Editing a minibinder against an archaeal Hsp20 protein

The target is an Hsp20/alpha crystallin family protein from Archaea.

Target sequence: MPENEASASSDSTEIMAKKQGDKSLAEKSQEIWYRVHPRHSFDFDAKAGEFHVVFELPGVPRENITLKVLPTMYDLRARREHTLFTATHYFPYEVDVDQVEAKYEEGLLTIKGAFKDKLADAVNIKLE

Starting binder sequence: DEEYLEEVEEEFDDDEEAYEAWDRWIEEVKRAIESAGLVPLKVEFEFDDGRNLLRLRVRREDD

Here is the predicted structure of the unmutated complex.
């Protein structure tokens, strides 16, 4: 029941709708109360030049996830109601951003990609 | 038989300290591997609630 009693008056109904029609409830629903570093793992294989990141983001809707990747670092922001999950970390080697793929299912964000260089492609230089 | 497995775990008083140490840990491991002439077969880092875990499997270059 609204705060005002429903006395069956159309004027009362319109007044109540105007009181609730302002943007204040939507603005309060977007406030961040907690900032959290999510549980995650990072794997890499320097010879193959591949990496894999998994973040646990329980209850985060996909549309609330922003992942930005530069060759040297990534930035993750993910919002669950009033909780903001954040992670900003450097890569151990420069990443080829065109090869980065991300998938989100069942509260797990999986990021896979490749480094620009890999040890398997290294060339021995003969000294003279 | 020249393969090594090493696990290192460090626990911090709070997860913000562990979080801030993450990038330093990765860089230190990278430098150690490169200076020792070892080839990493698998490097795994895990962050969980103020705790960092490293699992490192390496072999010598000669393989």
């Amino acid at each position: 029941m609204p705060e005002n009693e429903a006395s069956a008056s159309s004027d009362s109904t319109e007044i109540m709708a105007k009181k609730q029609g302002d943007k204040s409830l939507a603005e309060k629903s977007q406030e961040i109360w907690y900032r959290v570093h999510p549980r995650h793992s990072f794997d890499f294989d320097a010879k193959a030049g591949e990496f894999h990141v998994v973040f646990e983001l329980p209850g985060v809707p996909r549309e609330n996830i922003t992942l930005k990747v530069l060759p040297t670092m990534y930035d993750l922001r993910a919002r669950r109601e009033h909780t903001l999950f954040t992670a900003t970390h450097y890569f151990p080697y420069e990443v080829d951003v065109d090869q980065v793929e991300a998938k989100y299912e069942e509260g797990l964000l999986t990021i896979k990609g490749a480094f620009k260089d890999k040890l398997a492609d290294a060339v021995n230089i003969k000294l003279e | 038989d020249e393969e090594y497995l090493e696990e290192v775990e460090e626990e911090f008083d709070d997860d913000e300290e562990a979080y801030e140490a993450w990038d330093r840990w990765i860089e230190e491991v990278k430098r150690a591997i490169e200076s020792a002439g070892l080839v990493p077969l698998k490097v795994e880092f895990e962050f969980d609630d103020g705790r960092n875990l490293l699992r490192l499997r390496v072999r010598r270059e000669d393989d």

All structures and outcomes here are computed by a structural model, and none has been verified by measurement.

What happens with Y to D at position 19, W to H at position 22 and D to W at position 48? On the binder's first helix, Y19 rests against target H37, A87 and H89, and W22 against H40, F42 and H89. Binder D48, on the second strand, forms a salt bridge with target R39.

Prediction: Affinity falls steeply, and the model cannot place the variant with confidence. Trading large aromatics for smaller polar residues may strip the helix of its packing surface.

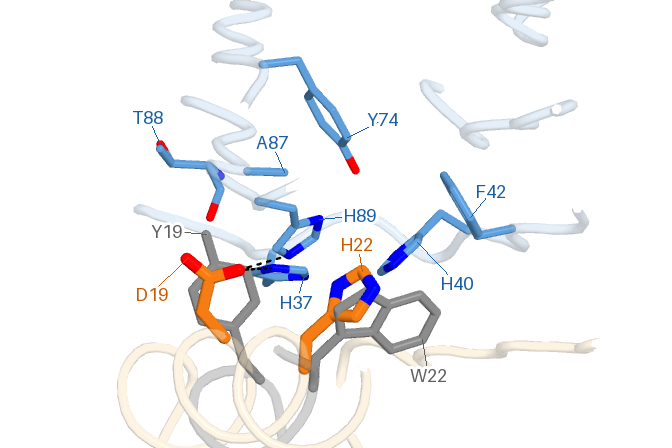
Y to D at position 19 and W to H at position 22 near target H37, H40, F42 and H89, with old side chains gray, new ones orange and target residues blue. Each close-up shows one of several predicted models, with close polar atoms joined by dashes; the text follows the consensus of the predictions, so the two can differ.

What about Y to F at position 19, E to K at position 46 and D to S at position 48? Binder Y19 hydrogen-bonds to the backbone of target T88, while E46 and D48 both pair with target R39.

Prediction: The variant is predicted to bind worse, with no reliable pose. Phenylalanine lacks tyrosine's hydroxyl, and both acids facing R39 are gone, so either loss could be responsible.

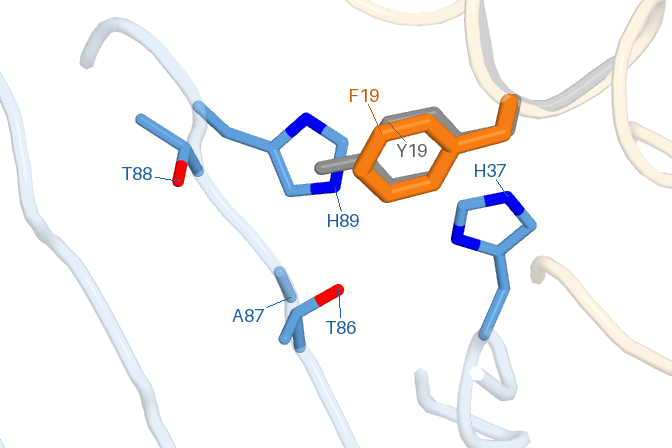
Y to F at position 19, with target H37, A87, T88 and H89.

How does the binder respond to W to L at position 22 and P to M at position 40? Its W22 lies against target H40, F42 and H89, while P40, on the second strand, only grazes target D45 and A46.

Prediction: The pair is predicted to be strongly deleterious, leaving the binding mode uncertain. Leucine may be too small to replace tryptophan's broad face, though methionine could share the blame.

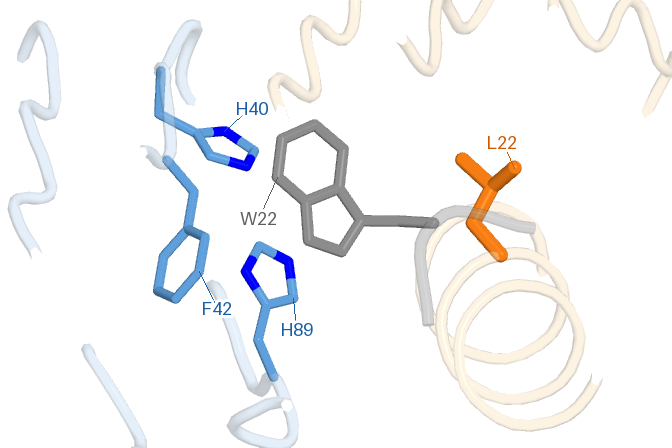
W to L at position 22, with target H40, F42 and H89.

What follows from Y to F at position 19 with D to Y at position 23? Binder Y19 hydrogen-bonds to the target's T88 backbone, and D23, a helical turn away, to target H89 and the Y90 backbone.

Prediction: Affinity drops sharply, and no dependable complex emerges. Both edits alter groups that hydrogen-bond to the same target strand, which may unmoor the helix.

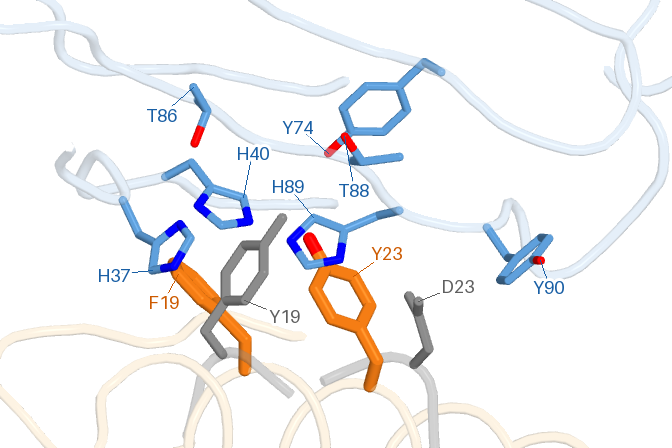
Y to F at position 19 and D to Y at position 23, overlaid on the earlier pose near target T88, H89 and Y90.

Where do E to A at position 34 and E to P at position 44 lead? Binder E34, on the first helix, brushes target Y93, and E44, on the second strand, brushes target F42 and D43.

Prediction: The variant badly underperforms in silico and has no trustworthy pose. Proline probably distorts the binder strand, whose neighboring residues pair backbone to backbone with target F42 and F44.

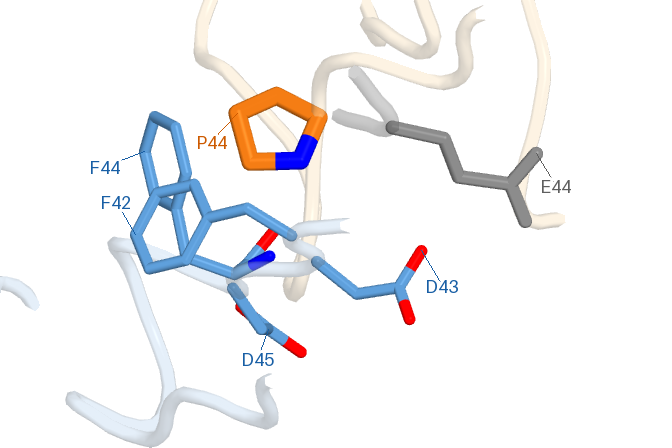
E to P at position 44, overlaid on the earlier pose near target F42, D43 and F44.

What comes of K to L at position 30 and G to A at position 50? The binder's helical K30 hydrogen-bonds to the backbone of target P92 and leans on Y93. G50 sits in a binder loop without lasting target contact.

Prediction: Affinity rises substantially, and this variant becomes the incumbent. L30 gives up the hydrogen bond and packs against target P92 and Y93, ring-shaped residues that plausibly suit a nonpolar partner. A50 stays clear of the target but might stiffen its loop.

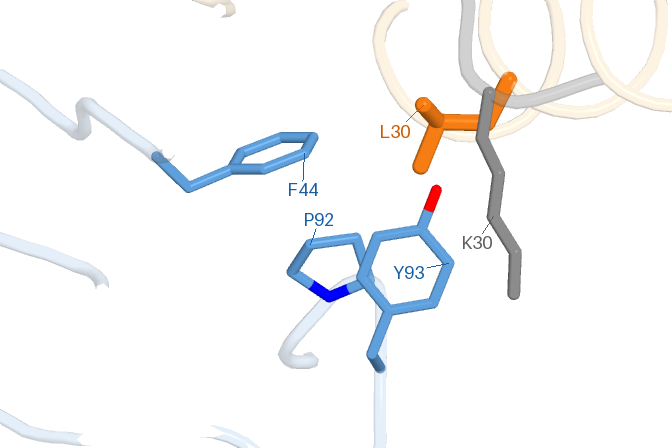
K to L at position 30, with target F44, P92 and Y93.

What is the effect of D to Y at position 23, V to D at position 43 and D to N at position 48? Binder D23 hydrogen-bonds to target H89 and Y90, V43 pairs with and packs against target F44, and D48 now scarcely reaches R39.

Prediction: Affinity decreases greatly, and the model finds no convincing placement. Losing the acid at 23 and putting a charge beside the target's hydrophobic F44 are both plausible causes.

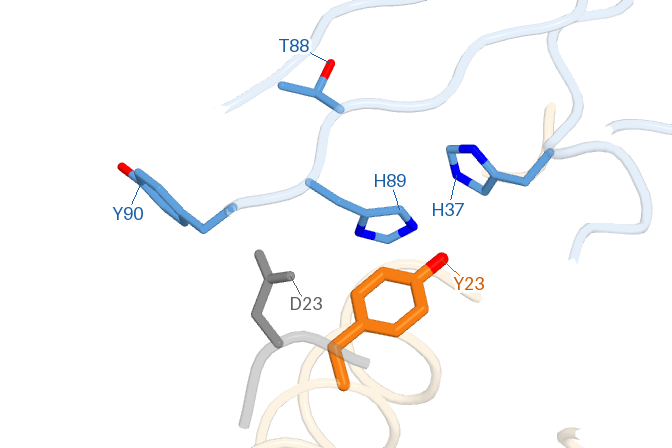
D to Y at position 23, overlaid on the earlier pose near target H89 and Y90.

How do W to F at position 22 and E to R at position 44 fare? The incumbent's W22 touches target H40, S41, F42 and H89, and its E44 lies against target D43.

Prediction: The variant is predicted to bind much worse. R44 forms a salt bridge with target D43, but F22 reaches only H40 and H89, and binder D23 loses its bond to the Y90 backbone. The smaller ring may seat the helix less well.

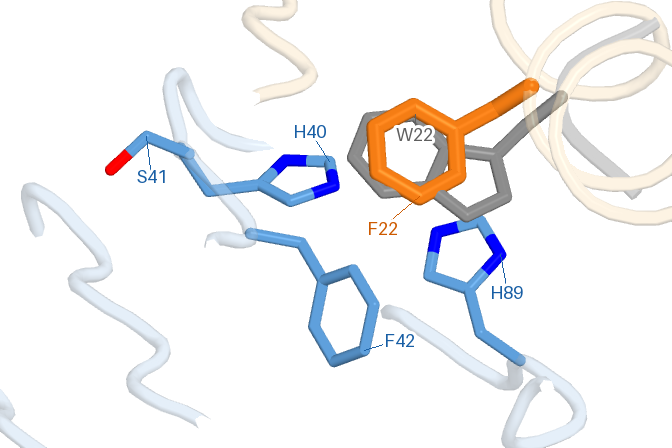
W to F at position 22, with target H40, S41, F42 and H89.

What if E to R at position 44 comes with P to V at position 40? Binder E44 touches target D43, and P40 touches target K47.

Prediction: The combination is predicted to be neutral, so the incumbent stays. R44 again bridges to target D43 and V40 meets target F44, while binder I26 loses target F42 and P92. Gains and losses may cancel, and the result points toward F22 as the previous variant's problem.

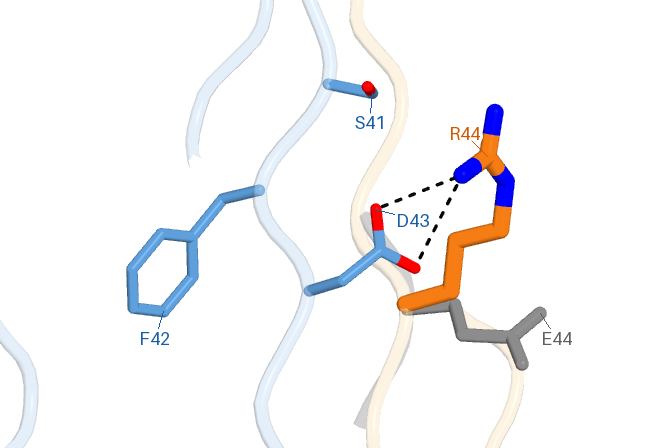
E to R at position 44, with target S41, F42 and D43.

What do P to Y at position 40 and F to W at position 47 do? Binder P40 contacts target K47. Binder F47, on the same strand, sits against target H37, P38 and H40 and pairs with the H40 backbone.

Prediction: Affinity falls a long way, with no well-defined pose. Both replacements are bulkier, and either could crowd the paired strands.

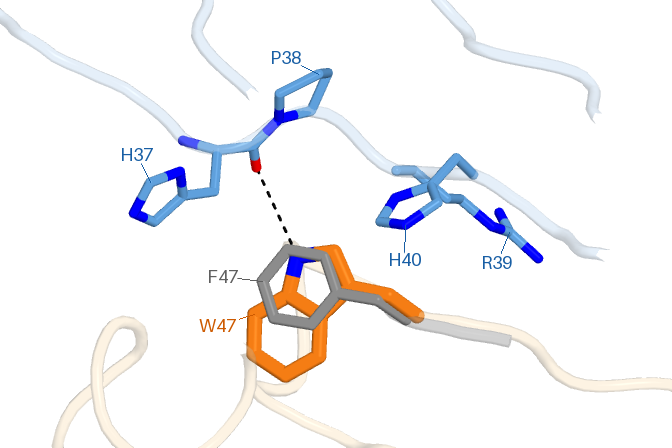
F to W at position 47, with target H37, P38, R39 and H40.

What happens with D to S at position 23 and D to E at position 49? Binder D23 hydrogen-bonds to target H89 and the Y90 backbone, and the loop residue D49 rests on target P38 and R39.

Prediction: The variant underperforms severely in silico, and its placement is unresolved. The edit at 49 keeps its charge, so the likelier cause is serine's shorter, uncharged side chain at 23.

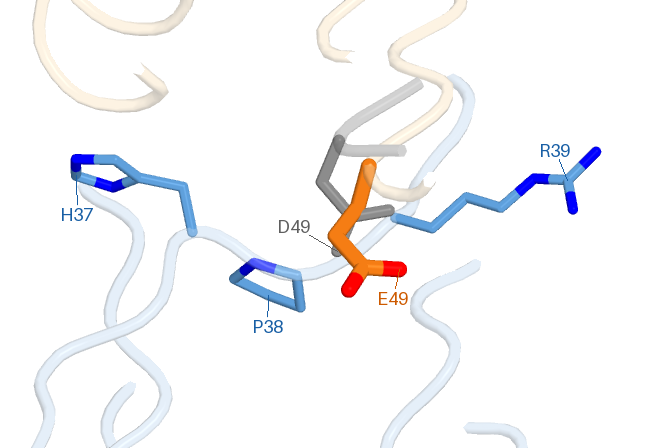
D to E at position 49, with target H37, P38 and R39.

What about E to V at position 6 and V to A at position 43? E6, on the binder's first strand, makes no persistent target contact, while V43 packs against target F44 and pairs with its backbone.

Prediction: Affinity increases, giving a new incumbent. A43 keeps both interactions, and V6 remains off the interface. Binder D23 gains packing on target H89 and D48 regains its bridge to R39, although W22 and I26 lose F42. Alanine may let the binder settle differently, or valine may stabilize its own strand.

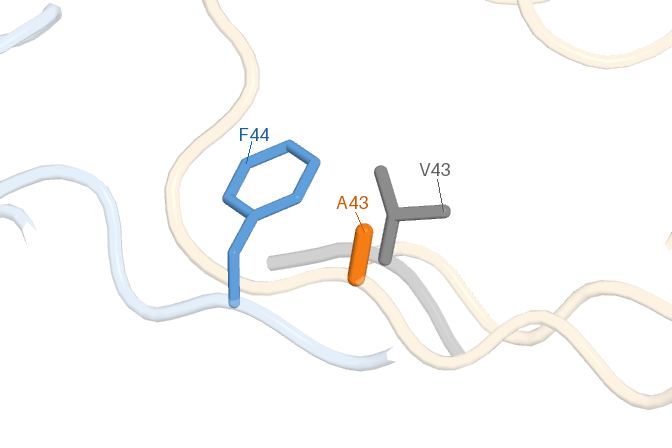
V to A at position 43, with target F44.

How do V to A at position 8 and P to V at position 40 play out? V8, on the binder's first strand, has no regular target partner, and P40 now just skims target A46 and Y93.

Prediction: These edits are predicted to be highly deleterious. V40 touches target F44, but binder E16 loses its hydrogen bond to H37 and D23 its packing on Y90. Since V40 appeared earlier in a neutral variant, A8 may be weakening the binder's fold.

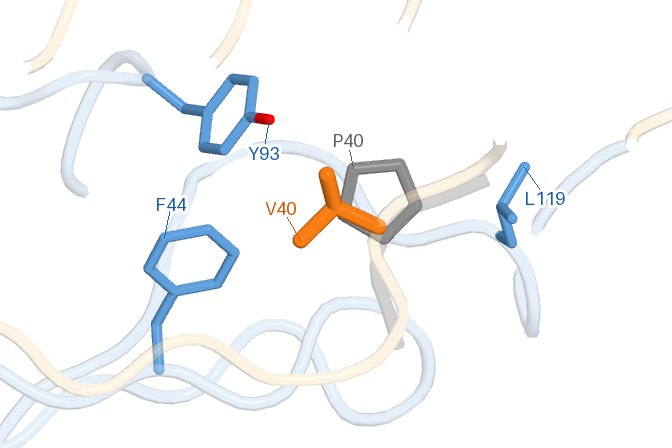
P to V at position 40, with target F44, Y93 and L119.

What follows from L to K at position 30 and A to V at position 43, both starting residues? Binder L30 currently packs against target F44 and P92, and A43 against F44.

Prediction: Affinity decreases steeply. K30 touches target P92 and Y93 but not F44, V43 keeps its strand pairing, and binder D23 and D48 lose packing on H89 and R39. At least one of L30 and A43 evidently matters, perhaps by fitting the nonpolar surface around F44.

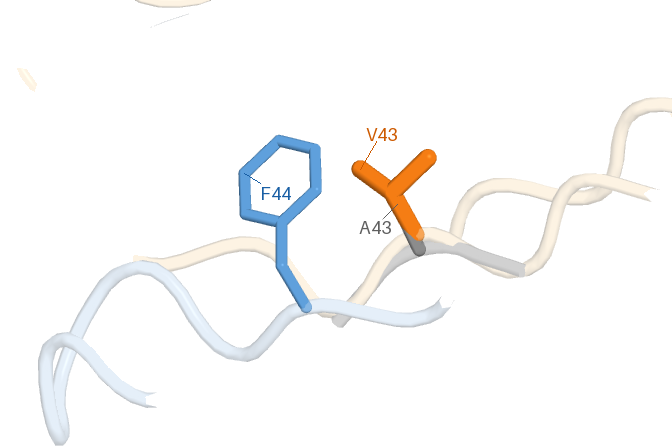
A to V at position 43, with target F44.

Where do E to R at position 44 and F to L at position 47 lead? Binder E44 adjoins target D43, and F47 covers target H37, P38 and H40.

Prediction: Affinity is essentially unchanged, and the incumbent stands. L47 keeps the backbone bond to target H40 but loses the ring's packing, while R44 bridges to D43. The bridge may offset that loss, or neither may matter much.

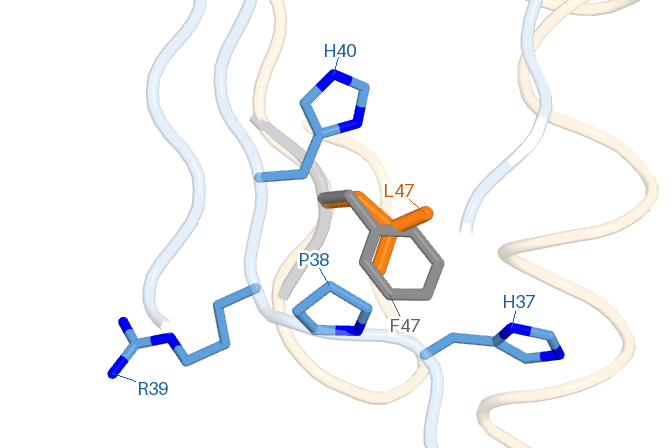
F to L at position 47, with target H37, P38, R39 and H40.

What comes of E to V at position 46, D to R at position 48 and N to I at position 52? Binder E46 lightly touches target R39, H40 and S41, D48 forms a salt bridge with R39, and N52, on the third strand, has no stable target contact.

Prediction: The variant outperforms the incumbent in silico and replaces it. R48 still packs against target R39, and binder D49 takes over the salt bridge. V46 makes little contact and I52 none that lasts. The contacts do not explain the gain, though valine and isoleucine both favor strands and might firm up the binder's sheet.

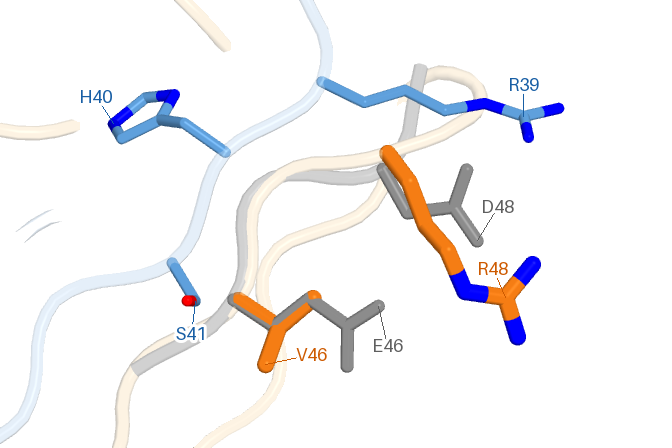
D to R at position 48 and E to V at position 46, with target R39, H40 and S41.

This variant is the best overall, with a confidently modelled interface and a predicted affinity far above the start. It carries V6, L30, A43, V46, R48, A50 and I52.

Final binder sequence: DEEYLVEVEEEFDDDEEAYEAWDRWIEEVLRAIESAGLVPLKAEFVFRDARILLRLRVRREDD

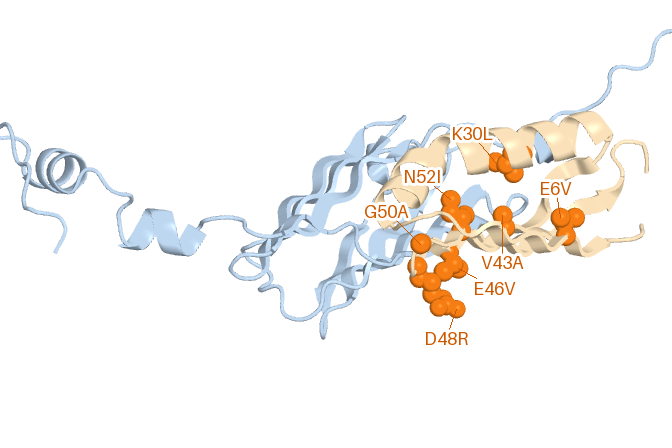
The whole final complex, with the target pale blue, the binder pale orange and side chains that differ from the start as orange spheres.

The predictions favor a binder that grips this target with a strand and a helix. Binder positions 41, 43, 45 and 47 pair backbone to backbone with target A46, F44, F42 and H40. They favor a small nonpolar residue at 43, phenylalanine or possibly leucine at 47, and an acid near target R39, supplied here by D49. On the helix, they favor keeping Y19 and W22 against the target's histidines, D23 for hydrogen bonds to H89 and Y90, and leucine at 30 beside P92.

Every edit came with others, so individual credit is inferred. Still, the predictions argue against replacing Y19, W22 or D23, putting proline at 44 or a charge at 43, adding bulk at 40 and 47, or trimming V8. Adding a salt bridge to target D43 brings no clear predicted benefit.